Side-chain substitutions at a modeled interface between a nanobody and an acyl carrier protein

The target is an acyl carrier protein from a Clostridiaceae bacterium: MKMPNQAKESIAKIVSGALAAVTGQSEDQFNEHTDLIRDLDMDSLALYELVIELEEHYHLQITDEDIDRIKTMGDIISFIGRKLDPGAK

The starting binder is a nanobody of 116 residues: EVQLVESGGGLVQAGGSLGLSCSASGLTFRFYLTGWYRQAPGKQREFVARILSTSFPSYADTVKGRFTISRDNAKNTVYLQMNSLKPEDTAVYYCSSIDRRLRQYWGQGTLVTVSS

In silico complex, binder last:
Amino acid sequence: MKMPNQAKESIAKIVSGALAAVTGQSEDQFNEHTDLIRDLDMDSLALYELVIELEEHYHLQITDEDIDRIKTMGDIISFIGRKLDPGAK
Amino acid sequence: EVQLVESGGGLVQAGGSLGLSCSASGLTFRFYLTGWYRQAPGKQREFVARILSTSFPSYADTVKGRFTISRDNAKNTVYLQMNSLKPEDTAVYYCSSIDRRLRQYWGQGTLVTVSS
């Protein structure tokens, strides 16, 4: 059992589910390198819905500056990991 | 109470340019999905452009390459720069914001008339 990997896997599962719900696409197609725009064709509305879902689940506030730094599923996972444990990053 | 106020509408010749502004009270655009819709006489209101963040604007296909949406968080204002205007762009343009519960708020609209 790996304590940091277990937390990362939990975040990845939630993020994958949120992406599937917003895009209507299968989670089987997603990985850390999946690009939100180029691979999933997300527009600003889809991205906003994703932001809302993640904010509600994690009780976070996600700013426009945070959003500008996100391109892939892996970027989302890393961002959430930093917000939940800022001392670890 | 949310209030959205558009400005900048008017009469312009085909091929010309016009800039629209939307100012807000009761909301902070930085946390909202804000943009522009338009309604021509006898037509349904249609999406024009939305901006979530500087890196994430979206445009209707009919305006891509001609219109640019931007936001100034310090002034709590969203802009729509309209270039290469066509008579088909004639419409009332509405500022609209979508809150975190996906409720949509509307301004009063500003008329843009493009003459040939």

The site is mostly helical. On the target, Leu45, Leu47, Tyr48, Ile52 and Ile67 form a largely nonpolar surface, bordered by the acidic Asp43, Glu55, Asp64 and Asp68. The starting binder approaches Tyr48 with all three of its variable loops, CDR1, CDR2 and CDR3, and CDR2 also reaches Ser44, Ile67 and Asp68. Residues are numbered sequentially along each chain, without an antibody numbering scheme.

Nothing here is measured: the structures are modeled, and every statement about binding is a prediction drawn from them. Each design is made from, and compared with, the best sequence so far, called the template.

The first design combines Phe56Trp in CDR2 with Ile98Leu in CDR3, and predicted binding is improved. Phe56 rests against target Ile37, Leu47 and Ile67; the larger tryptophan keeps these partners and adds Leu36, Met42 and Asp43. Leu98 reproduces the packing and backbone hydrogen bond that isoleucine makes with target Tyr48. Fuller coverage of a nonpolar patch is a plausible source of the gain, although neither substitution is tested alone. Both enter the template.

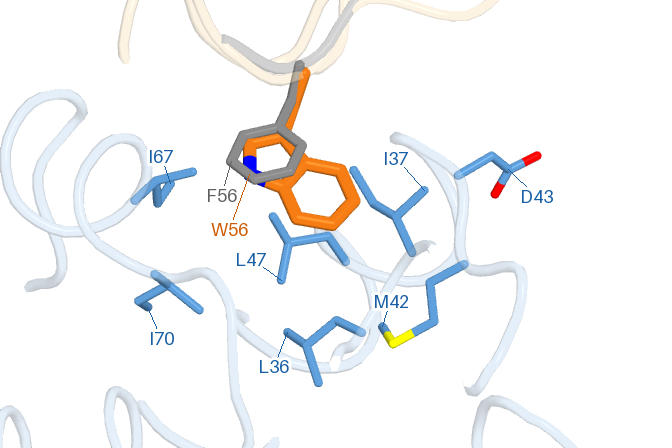
Phe56Trp near target Leu36, Ile37, Leu47 and Ile67, with the old side chain gray, the new one orange and target residues blue, as in the other close-ups. These views use one predicted model apiece and draw its polar contacts as dashes; the text follows the consensus of the predictions, so the two can differ.

Phe31Gly in CDR1 with Ser55Gly in CDR2 is strongly disfavored by the calculation. The binder adopts a different pose, in which position 31 loses its backbone hydrogen bond to target Tyr48 and only grazes Leu45. Ser55 holds target Asp68 through both backbone and side chain, whereas Gly55 has no stable partner. Losing that attachment, or loosening two loops at once, may explain the shift.

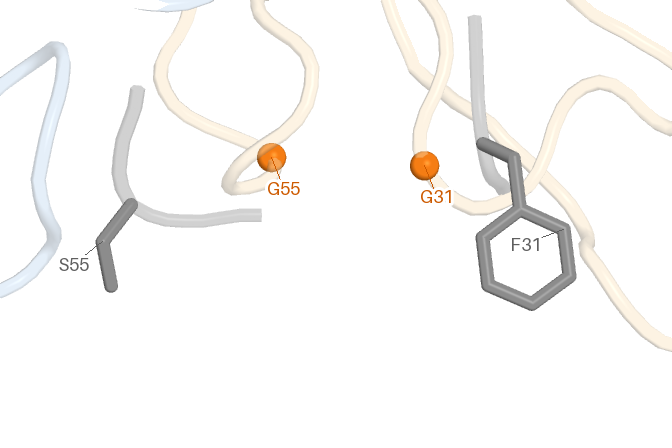
Ser55Gly and Phe31Gly, with the old binder laid onto the new pose and no target residue near enough to draw.

Leu52Arg in CDR2 with Asp99Leu in CDR3 underperforms badly in silico, and the binder cannot be placed reliably. In the template, Leu52 sits against target Leu47, Tyr48 and Ile67, a setting that would offer a buried arginine little compensation for its charge. Asp99 bonds to Tyr48 through its backbone, but its side chain could still help shape the loop, so either change may contribute.

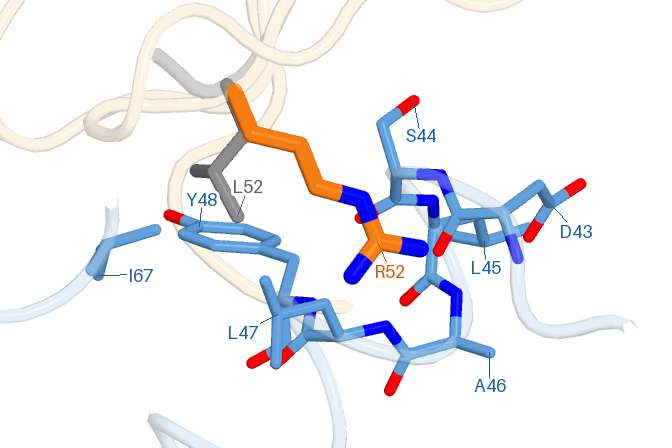
Leu52Arg laid onto the earlier pose, near target Leu47, Tyr48 and Ile67.

With Arg100Asn alone, in CDR3, predicted binding is sharply reduced and no dependable pose emerges. Arg100 lays its long side chain against target Tyr48 and Ile52 and ends in a salt bridge with Glu55. Asparagine is short and neutral, so it probably supplies neither the reach nor the charge.

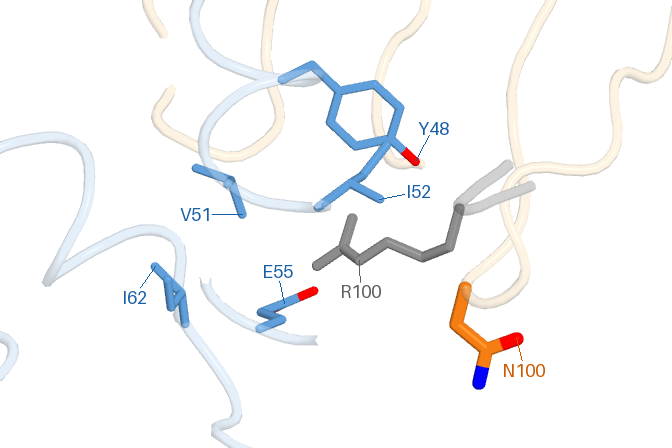
Arg100Asn laid onto the earlier pose, near target Tyr48, Ile52 and Glu55.

Ser55Arg is predicted to destabilize the complex. Arginine might seem a natural partner for target Asp68, yet it forms no salt bridge, and serine's two hydrogen bonds give way to one with the aspartate's backbone. Binder Thr54 gains a bond to Asp68, but framework Asn73 loses its bond to target Asp64, and Trp56 and Arg100 lose some packing. Serine's short reach appears to suit this position better.

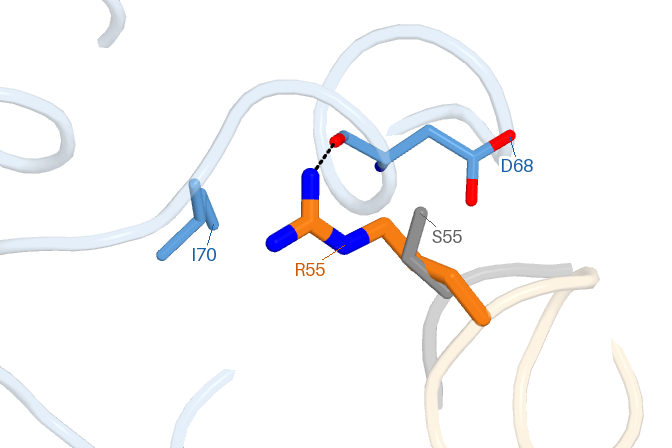
Ser55Arg beside target Asp68 and Ile70.

The calculation heavily disfavors Ser53Arg, also in CDR2, and yields no trustworthy arrangement of the chains. Ser53 lies against target Ile67 and forms a hydrogen bond with Asp68. The acidic surroundings should attract a positive charge, so a likely explanation is that arginine is too large for the space.

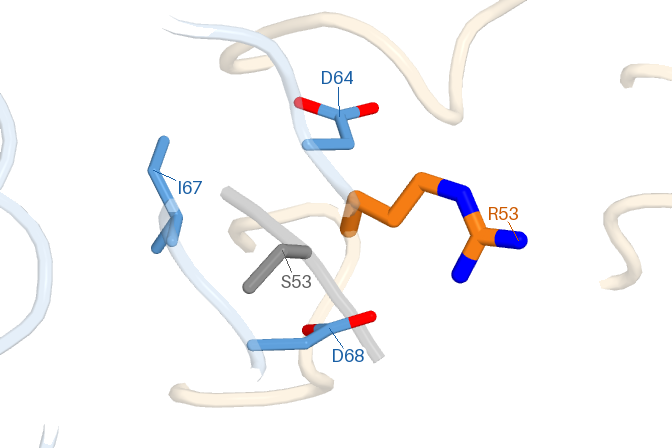
Ser53Arg near target Asp64, Ile67 and Asp68.

Tyr32Val in CDR1 with Arg50Lys in CDR2 leaves predicted binding essentially unchanged. Position 32 makes only glancing contact with target Tyr48 in either form. Lys50 exchanges arginine's packing on target Leu45 for a salt bridge with Asp43, while binder Trp56 gains contact with Ser44 and Leu102 loses it with Tyr48. These changes may simply offset one another, and the template is retained.

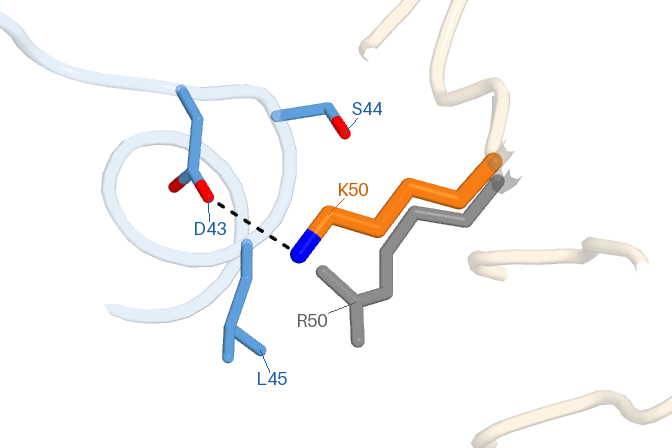
Arg50Lys near target Asp43, Ser44 and Leu45.

Ser53Lys with Arg100Tyr greatly reduces predicted binding, leaving the pose uncertain. Lysine puts another long side chain where serine meets target Ile67 and Asp68, and tyrosine cannot replace arginine's salt bridge to target Glu55. Each position has already proved sensitive on its own, so the loss cannot be assigned to one.

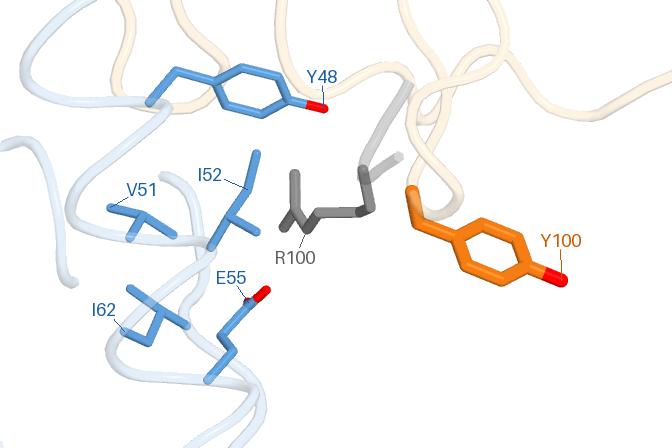
Arg100Tyr laid onto the earlier pose, near target Tyr48, Ile52 and Glu55.

Thr54Arg in CDR2, paired with Arg100Leu, also underperforms by a wide margin in silico and gives no reliable complex. Thr54 contributes a backbone hydrogen bond to target Asp68, which a different side chain might disturb. Leu100 could in principle pack on target Tyr48 and Ile52, but offers Glu55 no charge. The arginine added in CDR2 apparently does not make up for the one removed from CDR3.

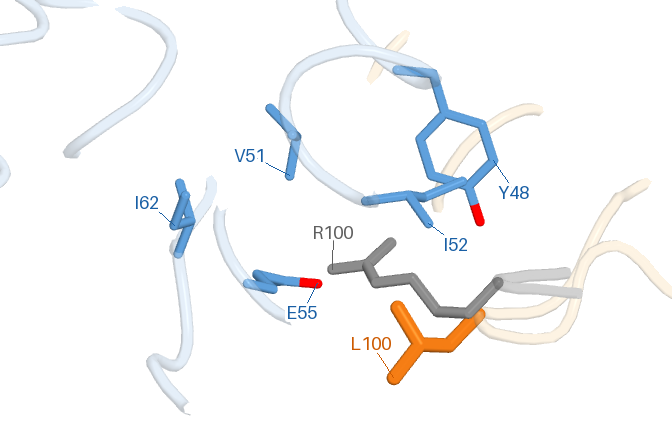
Arg100Leu laid onto the earlier pose, near target Tyr48, Ile52 and Glu55.

Leu52Thr with Ser53Tyr is predicted to destabilize the complex severely, and the model settles on no credible pose. Threonine offers less nonpolar surface than leucine to target Leu47, Tyr48 and Ile67, while tyrosine introduces a bulky ring where serine bonds to Asp68. The pair may underfill one space while crowding the next.

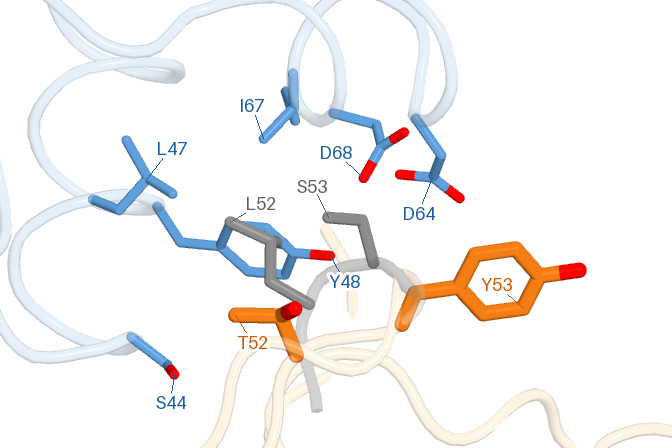
Leu52Thr and Ser53Tyr near target Leu47, Tyr48, Ile67 and Asp68.

For Leu33Met in CDR1 with Ser53Ala, predicted binding is again much reduced, with no well-defined placement. Leu33 fits against target Ser44, Leu45 and Tyr48, and the unbranched, more flexible methionine may fit less well. Alanine gives up serine's hydrogen bond to Asp68 without adding bulk. Both changes are modest, and the contacts do not reveal why the loss is so large.

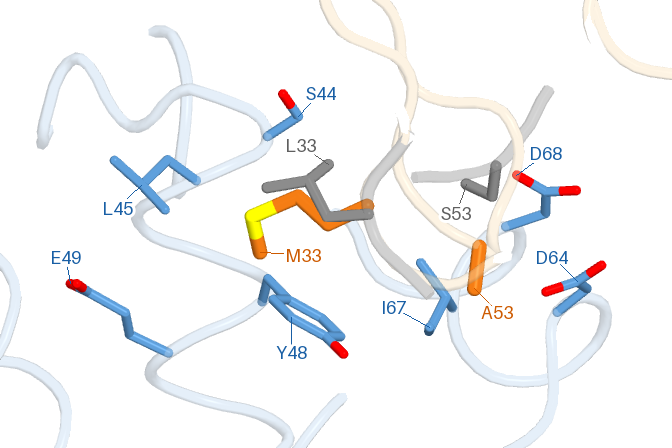
Leu33Met and Ser53Ala laid onto the earlier pose, near target Leu45, Tyr48, Ile67 and Asp68.

Trp56Gln with Ser58Gly, both in CDR2, is markedly disfavored by the calculation, which finds no convincing pose. Glutamine replaces the broad ring covering target Leu36, Ile37, Met42, Leu47 and Ile67 with a narrower, polar group. Glycine removes the hydroxyl that bonds to both the side chain and backbone of target Ser44. Either loss could matter.

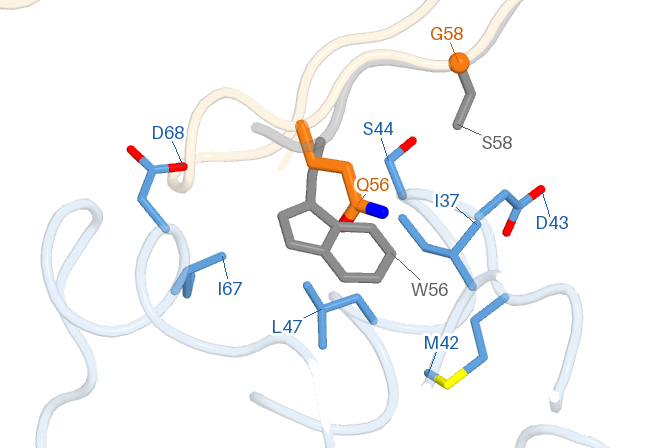
Trp56Gln and Ser58Gly laid onto the earlier pose, near target Ile37, Ser44, Leu47 and Ile67.

Phe31Gly with Tyr32His outperforms the template in silico. The backbone at position 31 now bonds to target Asp64 in place of Tyr48, perhaps helped by glycine's conformational freedom, while His32 only brushes Tyr48, as tyrosine does. The credit cannot be divided, but Gly31 is evidently compatible with this interface. Its earlier failure therefore points toward Ser55Gly or that particular combination. Gly31 and His32 are carried forward.

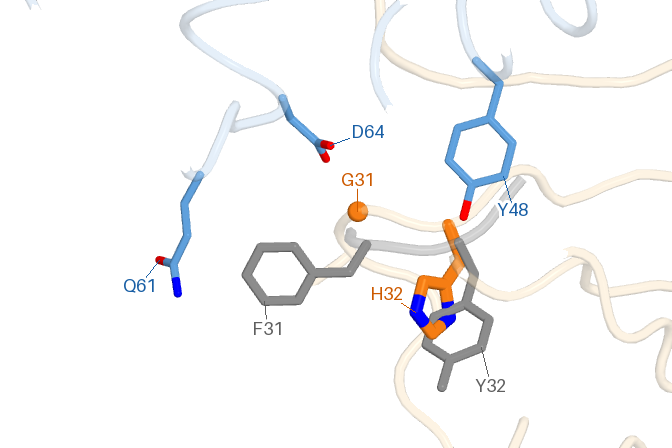
Phe31Gly and Tyr32His near target Tyr48, Gln61 and Asp64.

Ser53Gly on its own is favored by the calculation. Serine's packing on target Asp64 and hydrogen bond to Asp68 disappear, and glycine makes only faint contact with either. Binder Ser55 also loses its side-chain bond to Asp68, and Trp56 leaves target Met42 and Asp43. In exchange, Thr54 gains a bond to Asp68, Trp56 bonds to the backbone of Ile67, and Gly31 bonds to Tyr48. Removing the side chain seems to let the loop settle differently, which agrees with the poor results for large residues here; the alanine result remains confounded by Leu33Met. Gly53 joins the template.

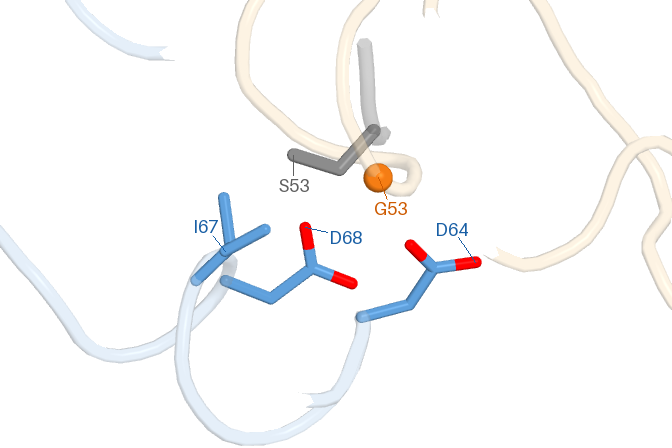
Ser53Gly near target Asp64, Ile67 and Asp68.

Arg50Ile with Leu52Asn reduces predicted binding. Ile50 keeps contact with target Leu45 and adds Ser44. Asn52 touches Ser44, Tyr48 and Ile67 and bonds to the Ser44 backbone, but loses Leu47, while binder Trp56 gains contacts with Met42, Asp43 and Ser44. The added contacts may be outweighed by a polar amide in a nonpolar setting, or by the loss of a positive charge near an acidic surface.

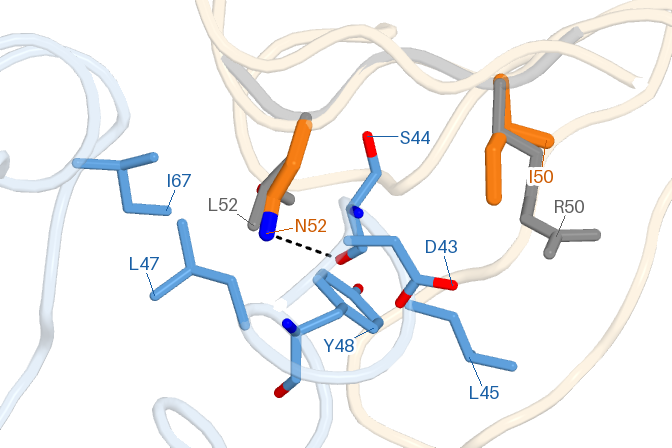
Leu52Asn and Arg50Ile near target Ser44, Leu45, Leu47, Tyr48 and Ile67.

Gly31Asp with Leu102Gln in CDR3 performs about as well as the template in silico. Asp31 packs against target Thr63 and forms hydrogen bonds with Asp64, but brings two negative charges close together. Gln102 preserves leucine's contact with target Ile52. Binder Ser55 regains its bond to Asp68, whereas positions 31, 98 and 100 lose backbone bonds to Tyr48. Gains and losses seem to balance, and neither substitution is kept.

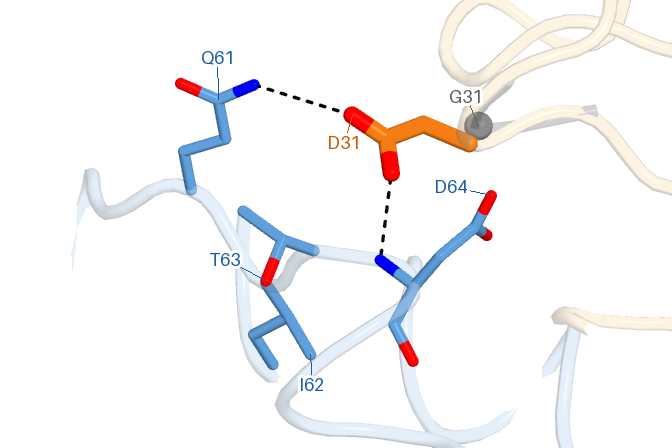
Gly31Asp near target Gln61, Ile62, Thr63 and Asp64.

Under Arg100Lys, predicted binding is effectively unchanged. Lysine retains the salt bridge to target Glu55, the packing and backbone bond at Tyr48, and the bond to the Ile62 backbone, and it also touches Ile52. Set beside the asparagine, tyrosine and leucine designs, this suggests that the position needs a long, positively charged side chain and that either basic residue serves. The template keeps arginine.

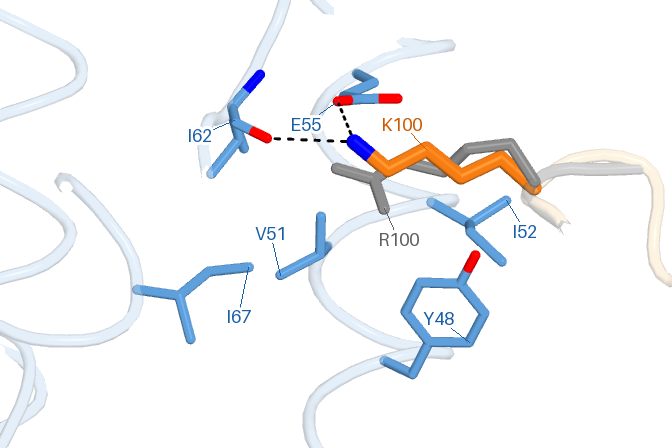
Arg100Lys near target Tyr48, Ile52, Glu55 and Ile62.

Leu33Trp with Trp56Leu is predicted to destabilize the complex substantially, and no reliable pose is obtained. Tryptophan may crowd the space that Leu33 occupies against target Ser44, Leu45 and Tyr48. Leu56 remains nonpolar but is probably too small to span Leu36, Ile37, Leu47, Ile67 and Ile70, and it lacks a side-chain donor for the Ile67 backbone. The two effects cannot be separated.

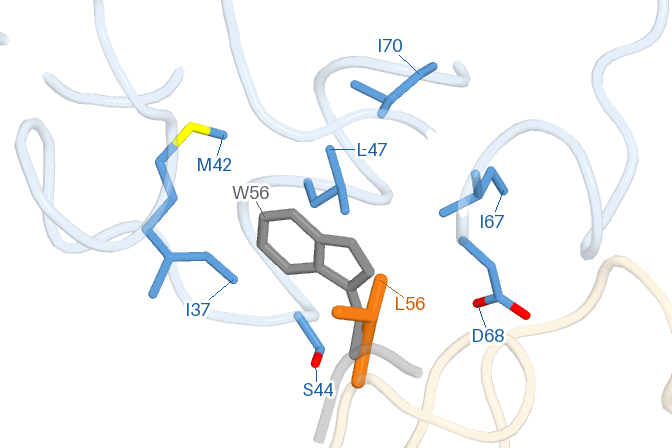
Trp56Leu near target Ile37, Leu47, Ile67 and Ile70.

The best design overall is the template completed by Ser53Gly, which carries Phe31Gly, Tyr32His, Ser53Gly, Phe56Trp and Ile98Leu. Its predicted binding is greatly improved over the start, and its interface is modeled with confidence.

Its sequence is: EVQLVESGGGLVQAGGSLGLSCSASGLTFRGHLTGWYRQAPGKQREFVARILGTSWPSYADTVKGRFTISRDNAKNTVYLQMNSLKPEDTAVYYCSSLDRRLRQYWGQGTLVTVSS

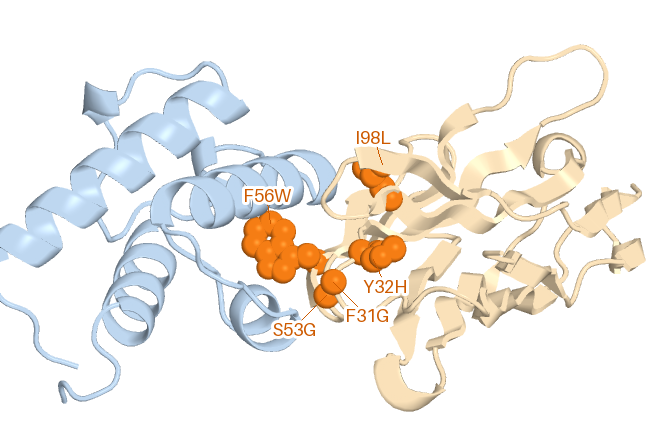
The whole final complex, with the target pale blue, the binder pale orange and the side chains that differ from the start as orange spheres.

The predictions favor a binder that surrounds target Tyr48 with nonpolar packing and backbone hydrogen bonds, supplied here by Gly31, Leu33, Leu52 and CDR3 residues 98 to 100. They favor leucine at binder positions 33 and 52 and a large aromatic residue at 56, over target Ile37, Leu47 and Ile67, although these preferences rest on paired substitutions. The evidence is more direct for a long basic side chain at 100, reaching target Glu55, and for glycine at 53.

Around this core, the favored design holds target Asp68 with the small hydroxyl-bearing Thr54 and Ser55, Ser44 with Ser58, Asp64 with framework Arg71 and Asn73, and Glu65 with Arg30. Binder positions 31, 32 and 102 appear more tolerant. The calculations argue against bulk at 53, polar residues at 52, smaller side chains at 56 and removal of the charge at 100. They also discourage adding arginine to CDR2 merely because the target is acidic, since no such design matches its template in predicted binding.